Target, a bacterial protein containing a lysozyme inhibitor LprI-like N-terminal domain: MSSFRHVVIAGLMAAIVQPVLAADEGLSQTFATCMDQAGGVTPSMVECMNAETERQDVRLNKTYKDIMAGLSPERKKQLQEAQRLWLKYRKANCDFYYDPDGGTIARVSANDCFMSATAARAKELEAFKQQE

Starting antibody Fv, heavy and light variable domains: VH: EVQLQESGPSLVKPSQTLSLTCSVTGDLFPFEHWSWIRKFPGNKLEYMGYIDFDDETIYHPSLKSRISITRDTSKNQYYLQLNSVTTEDTATYYCASTDRGVWGAGTTVTVSS VL: DIVLTQSPATLSVTPGDSVSLSCRASQSVSDDLHWYQQKSHESPRLLIKYASIRASGIPSRFSGSGSGTDFTLSINSVETEDFGMYFCQQSRSDPYTFGGGTKLEIK

Computed backbone of the complex, before any changes:
Amino acid sequence: MSSFRHVVIAGLMAAIVQPVLAADEGLSQTFATCMDQAGGVTPSMVECMNAETERQDVRLNKTYKDIMAGLSPERKKQLQEAQRLWLKYRKANCDFYYDPDGGTIARVSANDCFMSATAARAKELEAFKQQE
Amino acid sequence: EVQLQESGPSLVKPSQTLSLTCSVTGDLFPFEHWSWIRKFPGNKLEYMGYIDFDDETIYHPSLKSRISITRDTSKNQYYLQLNSVTTEDTATYYCASTDRGVWGAGTTVTVSS
Amino acid sequence: DIVLTQSPATLSVTPGDSVSLSCRASQSVSDDLHWYQQKSHESPRLLIKYASIRASGIPSRFSGSGSGTDFTLSINSVETEDFGMYFCQQSRSDPYTFGGGTKLEIK
């Protein structure tokens, strides 16, 4: 649930309950350069997205490990369960975007889904780590 | 980055249990599938099964009654047990992270009287 | 089980030739088809994942194409280091399966 958010501040230091903003997922400059060089050529764009997904997986796993190291046993279990469900959701959701009848555009859509979902989750966990 | 190494006996008698260990070092990802694959004489590869991050396992149906894949995350080790082996289980056994395309060096196991 | 049939079983070529290796699946595997190279006394090395994506560090002379049931690994200008076995593997349906392999050898 990405509850964006109409935040009402009631005189406390703002408890900013922002949903994770989708506008900046923290995709790398390497990805941006790769896509410029791909020039709209589908196999090249998919290669760029796959490479970026691998980088975003590293980012996500590092942040997850850092958070886990600081959590109580009960909180570790909660985060682990949330992450297990998220991984299954990402696969099911992004596989849905891969329409077997959709040609090369379906490949781009599916790979973009994996890349963007992974970056968004990494950003979400980073925001949690930095709170408090 | 990630390195895998199989260890275990090179010779096992028929009807015994084959037990192998995969030791993993380097940058570990807690959410990968860890696989056991074997290569028979004659270059035939068989995907034996895998264990995921939830400790859920998927086994080749022909092995399901006698295979077990488990792990110990505190030691970064993955285990294969194959019960009731026969000479047809003679093969080179590999552990792998197939999502990354990284394989161990392999260990050859001969099942013989 | 999904059967992967590789052809030809053996392909004899001179370095510099360009070649194509075939993998056919008994039912659709979508893009969940991967290519491995295995040289004598070595572990398999991932070349192509998801039909067409080169793995990290794989030279651009290797490329993959296809979807569904028919897949091709192409090697443009074979080098002496490319000789060995090539396997396809599907990860669409359990159990995952491998093809029987193509041996690429020097003519």

The site is largely helical. The heavy chain meets the target around Asn61, Tyr64, Arg84 and Leu87, while the light chain reaches Val46, Asn50, Glu54 and Arg107. Antibody residues, marked heavy or light, are numbered sequentially along each chain. All structures and outcomes here are computed, not measured.

## Light P95L

Once light P95L is introduced, the predicted interaction persists essentially unaltered. Neither proline nor leucine at this CDR-L3 position makes steady contact with the target, and the starting design remains the running best.

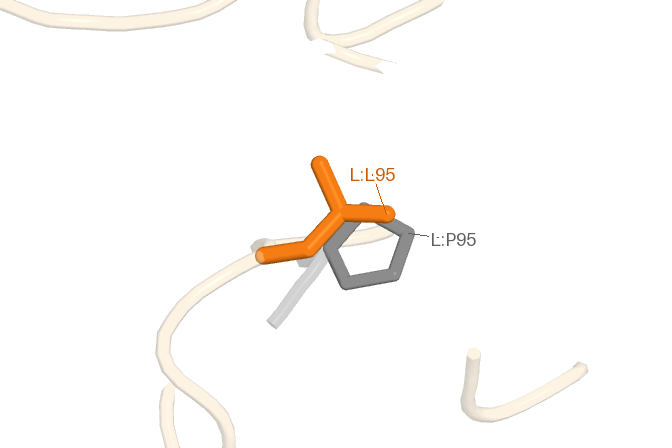
Light P95L, with no target residue close enough to draw; close-ups show old side chains in gray, new ones in orange and target residues in blue. These views use one predicted model apiece and draw its polar contacts as dashes; the discussion ignores those that don't recur across predictions.

## Light K49S

Provided light K49S is present, the binder's modelled hold loosens. Light Lys49, a framework residue, forms a salt bridge with target Glu54 and a hydrogen bond to Asn50. The candidate cannot be placed reliably and is dropped; serine presumably lacks the necessary reach and charge.

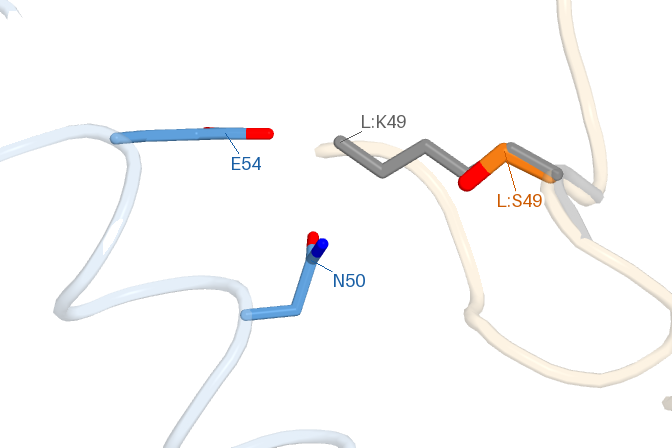
Light K49S laid onto the earlier pose, beside target Asn50 and Glu54.

## Heavy F53L and D54Y

Under heavy F53L and D54Y, predicted affinity goes down. In CDR-H2, heavy Phe53 rests against target Arg84 and Leu87, while heavy Asp54 pairs with Arg84 and Lys88. The discarded candidate's pose is uncertain, and either the lost ring or the lost charge could be responsible.

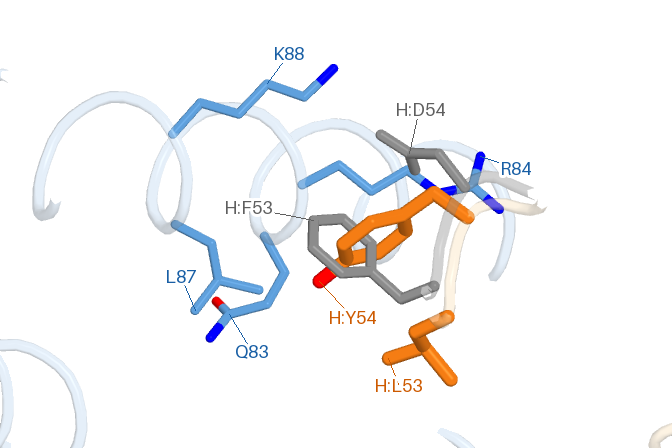
Heavy F53L and D54Y laid onto the earlier pose, near target Gln83, Arg84, Leu87 and Lys88.

## Heavy F31V

The heavy F31V candidate is predicted to bind less strongly than the running best. Heavy Phe31, in CDR-H1, lies against target Tyr64, Gln83 and Leu87. Valine is also hydrophobic but probably too small to span this patch. No dependable pose emerges, and phenylalanine stays.

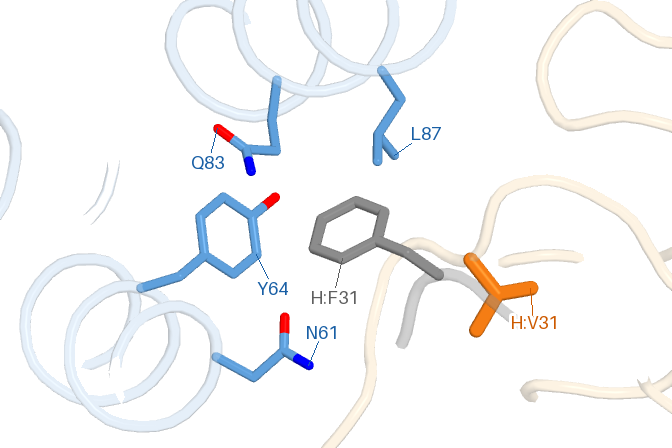
Heavy F31V with target Asn61, Tyr64, Gln83 and Leu87.

## Light K49L and I53Y

Once light K49L and I53Y are introduced, the modelled interaction weakens. Leucine cannot form the salt bridge to target Glu54, and tyrosine may fit poorly where light Ile53 of CDR-L2 touches Val46 and Asn50. Without a trustworthy pose, these remain guesses; neither swap is kept.

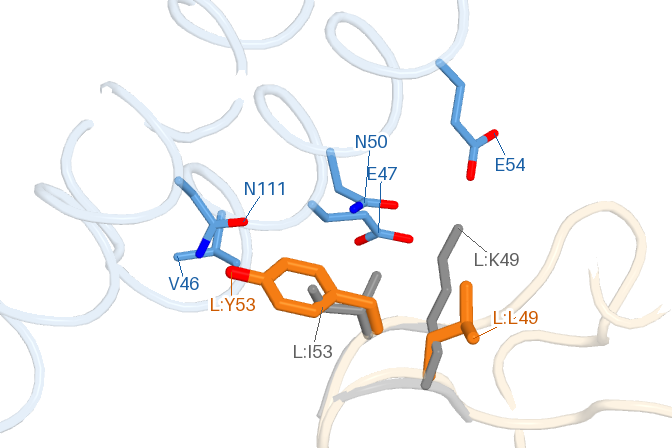
Light K49L and I53Y laid onto the earlier pose, near target Val46, Glu47, Asn50, Glu54 and Asn111.

## Light S30L

With light S30L present, the predicted hold tightens. Serine at this CDR-L1 position only grazes target Tyr98, whereas leucine settles against Tyr98 and Pro100. Covering these rings with a nonpolar side chain probably explains the gain. This candidate becomes the running best.

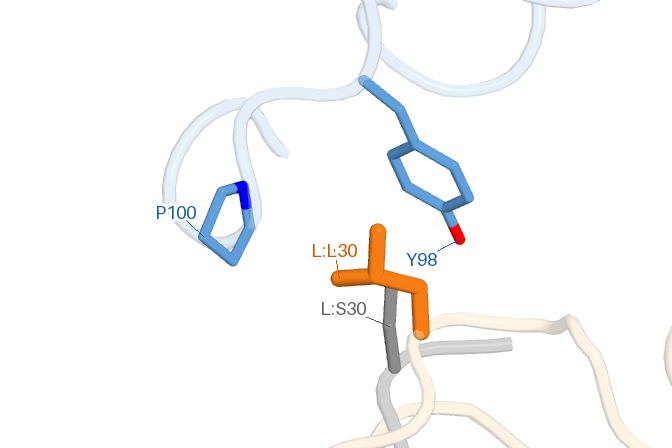
Light S30L with target Tyr98 and Pro100.

## Heavy L28T and light D32Y

Under heavy L28T and light D32Y, computed affinity goes up, and both swaps are carried forward. Heavy position 28 keeps its backbone hydrogen bond to target Lys65. Light Asp32 scarcely reaches target Lys91, but tyrosine contacts Asp95 and Phe114 and hydrogen-bonds to Asp95, which light Leu30 now touches too. The new contacts point toward the tyrosine, although neither swap is tested alone.

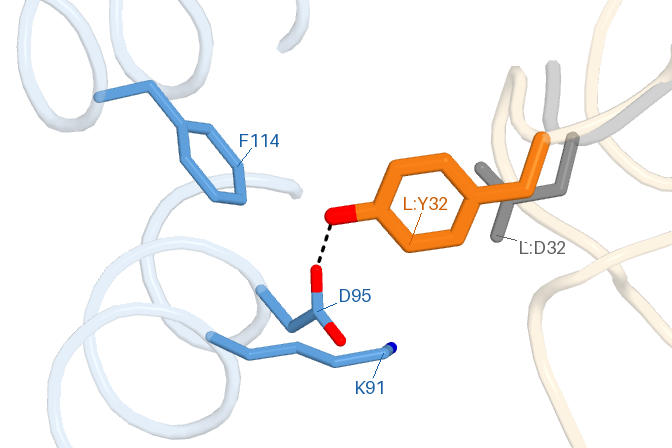
Light D32Y with target Lys91, Asp95 and Phe114.

## Light D31F

The light D31F candidate is predicted to bind far more strongly than the running best, which it replaces. Light Asp31 touches target Tyr98 and forms a salt bridge with Arg107. Phenylalanine gives up that bridge and lies against Tyr98, Arg107 and Ala110. An aromatic face can pack along arginine, and buried surface apparently outweighs the ion pair here.

Elsewhere, light Tyr32 gains contact with target Lys91, heavy Phe29 with Val58 and heavy Phe53 with Gln83, while light Lys49 loses its hydrogen bond to Asn50.

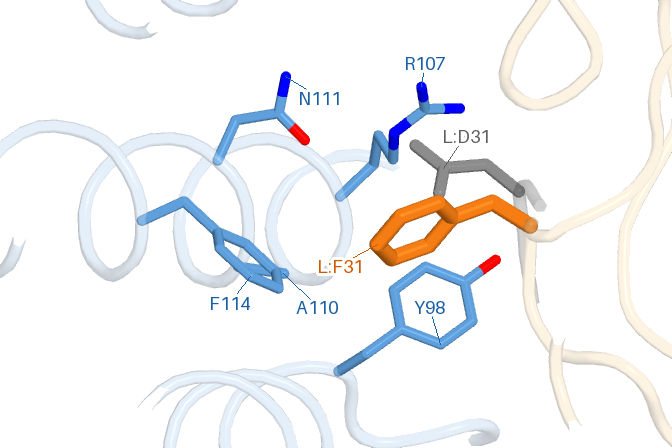
Light D31F with target Tyr98, Arg107, Ala110, Asn111 and Phe114.

## Heavy H33K

Once heavy H33K is introduced, the computed interaction stays about the same. Neither histidine nor lysine at this CDR-H1 position engages the target steadily, so the added charge has no evident partner. The running best stands.

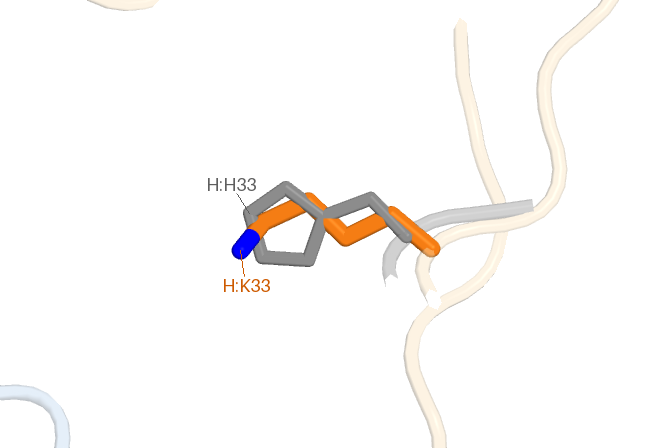
Heavy H33K, with no target residue close enough to draw.

## Heavy D27N, light F31M and A51V

Provided heavy D27N, light F31M and light A51V are present, the modelled hold loosens sharply. Methionine keeps target Tyr98 and Ala110 but trades Arg107 for Phe114. The other swaps remove faint contacts, from heavy Asp27 to Lys65 and light Ala51 to Arg107. Hydrogen bonds from the light Tyr50 backbone to Arg107 and light Ser67 to Tyr98 also vanish. Disruption around Arg107 is a plausible cause, but no single swap can be blamed, and none is kept.

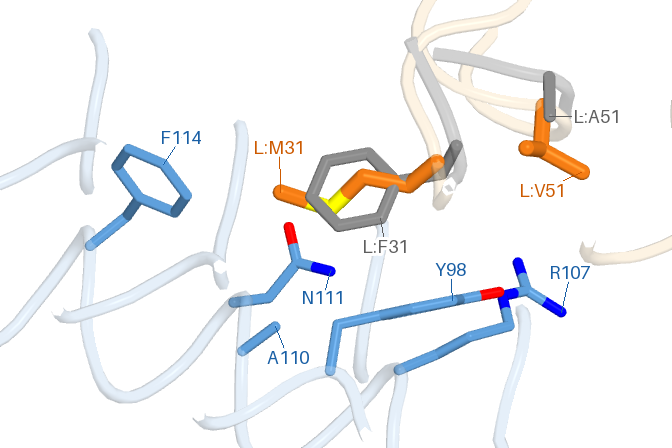
Light F31M and A51V with target Tyr98, Arg107, Ala110, Asn111 and Phe114.

## Heavy T28Y and F29S

Under heavy T28Y and F29S, predicted affinity falls, and both are set aside. Heavy position 28 again keeps its backbone bond to target Lys65. Heavy Ser29 replaces the ring's packing on Val58 and Asn61 with a hydrogen bond to Asn61, probably a poor exchange. Heavy Phe53 also leaves Gln83, and light Arg92 loses its backbone bond to Lys91.

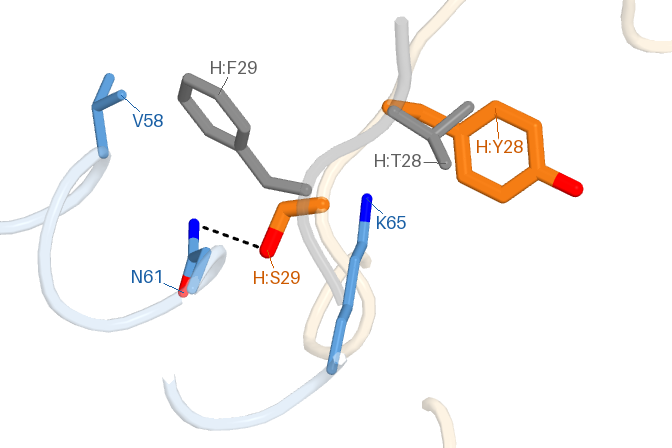
Heavy T28Y and F29S with target Val58, Asn61 and Lys65.

## Heavy F31P and light F31V

The candidate carrying heavy F31P and light F31V is expected to bind far less strongly than the running best. It removes the heavy-chain ring from target Leu60, Asn61, Tyr64, Gln83 and Leu87, and the light-chain ring from Tyr98, Arg107 and Ala110. No reliable pose is found; the smaller replacements probably leave both patches underfilled. Both phenylalanines stay.

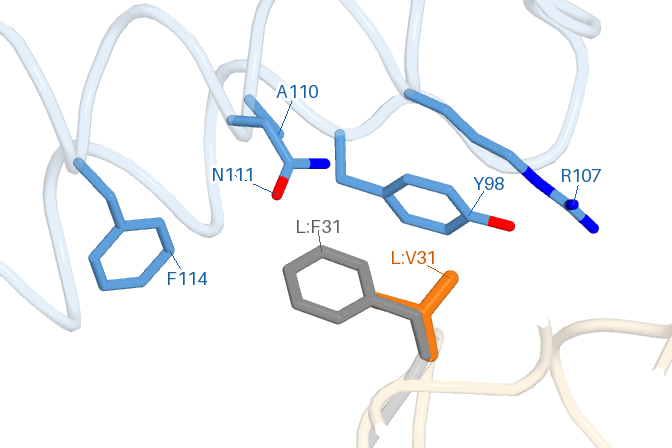
Light F31V with target Tyr98, Arg107, Ala110, Asn111 and Phe114.

## Light F31E and Y32S

Once light F31E and Y32S are introduced, the predicted interaction weakens greatly. Glutamate restores a salt bridge to target Arg107 but abandons Tyr98 and Ala110, while serine loses the tyrosine's contacts with Lys91 and Asp95. Heavy Pro30 and Phe31 also shed some packing, though light Lys49 regains its bond to Asn50. Polar contacts seem unable to compensate for the missing rings, and the candidate is dropped.

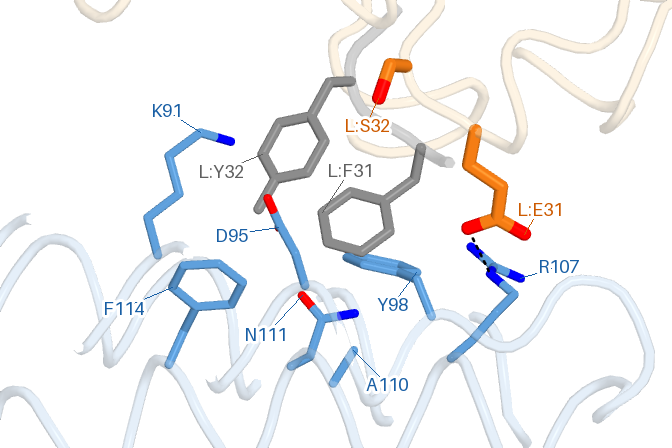
Light F31E and Y32S with target Lys91, Asp95, Tyr98, Arg107, Ala110, Asn111 and Phe114.

## Light L30Y, Y50R and S52A

With light L30Y, Y50R and S52A present, the computed hold loosens markedly. Light Tyr30 preserves contact with target Asp95 and Tyr98. Light Arg50 loses the backbone bond to Arg107 and merely brushes Asn50 and Glu54, while light position 52 shifts its faint contact from Arg107 to Glu47. Light Phe31 also leaves Arg107, and light Arg92 exchanges its bond to Lys91 for a like-charge encounter. These combined losses may explain the decline; all three swaps are discarded.

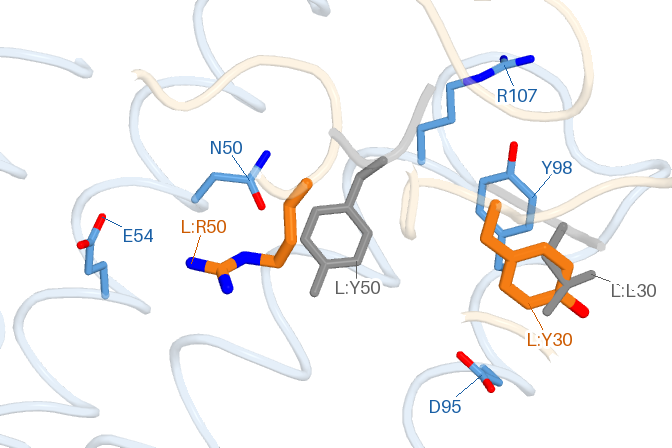
Light L30Y and Y50R with target Asn50, Glu54, Asp95, Tyr98 and Arg107.

## Heavy P30A, H33K and D52F

Under heavy P30A, H33K and D52F, predicted affinity goes up, and all three are kept. Heavy Phe52 rests on target Arg84 and Leu87, where aspartate has no steady contact. Heavy Ala30 retains Tyr64 and Lys65 and replaces packing on Asn61 with a backbone hydrogen bond, which proline's nitrogen cannot donate. Heavy Phe29 gains Asp57 and heavy Phe53 gains Tyr64, although heavy Phe31 leaves Asn61 and heavy Glu56 loses its bridge to Lys88. Heavy Lys33 still makes no steady contact and is neutral alone, so the other two swaps probably supply the gain, in unknown shares.

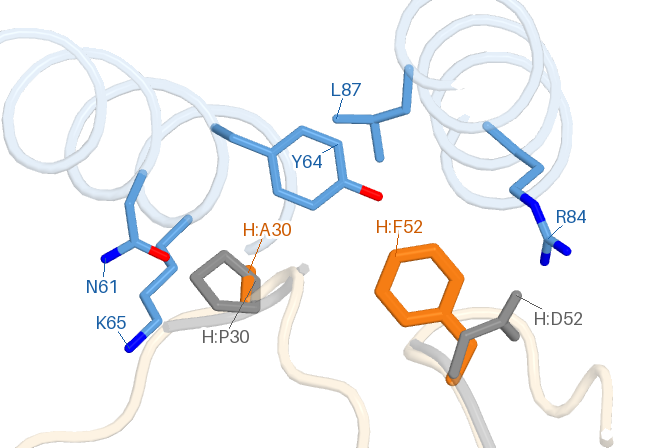
Heavy P30A and D52F with target Asn61, Tyr64, Lys65, Arg84 and Leu87.

## What the target wants

The best design overall carries heavy L28T, P30A, H33K and D52F, with light S30L, D31F and D32Y. Its interface is modelled confidently, and it is predicted to bind far more strongly than the start.

Final sequence: VH: EVQLQESGPSLVKPSQTLSLTCSVTGDTFAFEKWSWIRKFPGNKLEYMGYIFFDDETIYHPSLKSRISITRDTSKNQYYLQLNSVTTEDTATYYCASTDRGVWGAGTTVTVSS VL: DIVLTQSPATLSVTPGDSVSLSCRASQSVLFYLHWYQQKSHESPRLLIKYASIRASGIPSRFSGSGSGTDFTLSINSVETEDFGMYFCQQSRSDPYTFGGGTKLEIK

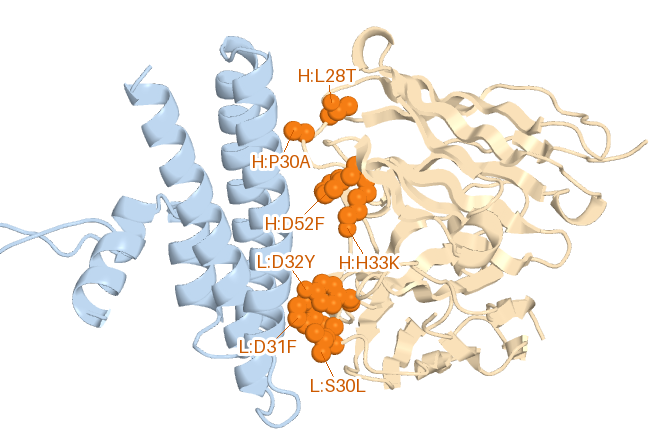
The final complex, with the target pale blue, the binder pale orange and side chains that differ from the start as orange spheres.

The predictions favor broad side chains over two target patches. Heavy phenylalanines 29, 31, 52 and 53 cover the helical surface around Val58, Tyr64, Arg84 and Leu87, with CDR-H1 backbone bonds to Asn61 and Lys65. Around Asp95, Tyr98 and Arg107, they favor nonpolar leucine at light 30, phenylalanine at light 31 and hydrogen-bonding tyrosine at light 32.

They also favor keeping light Lys49 opposite target Glu54 and, less certainly, heavy Asp54 beside Arg84 and light Tyr50 beside Arg107. They argue against shrinking the interface rings or trading light Phe31 for an acid, even one that pairs with Arg107. The swaps at light 95 and heavy 33, which lack steady target contact, offer no predicted benefit alone.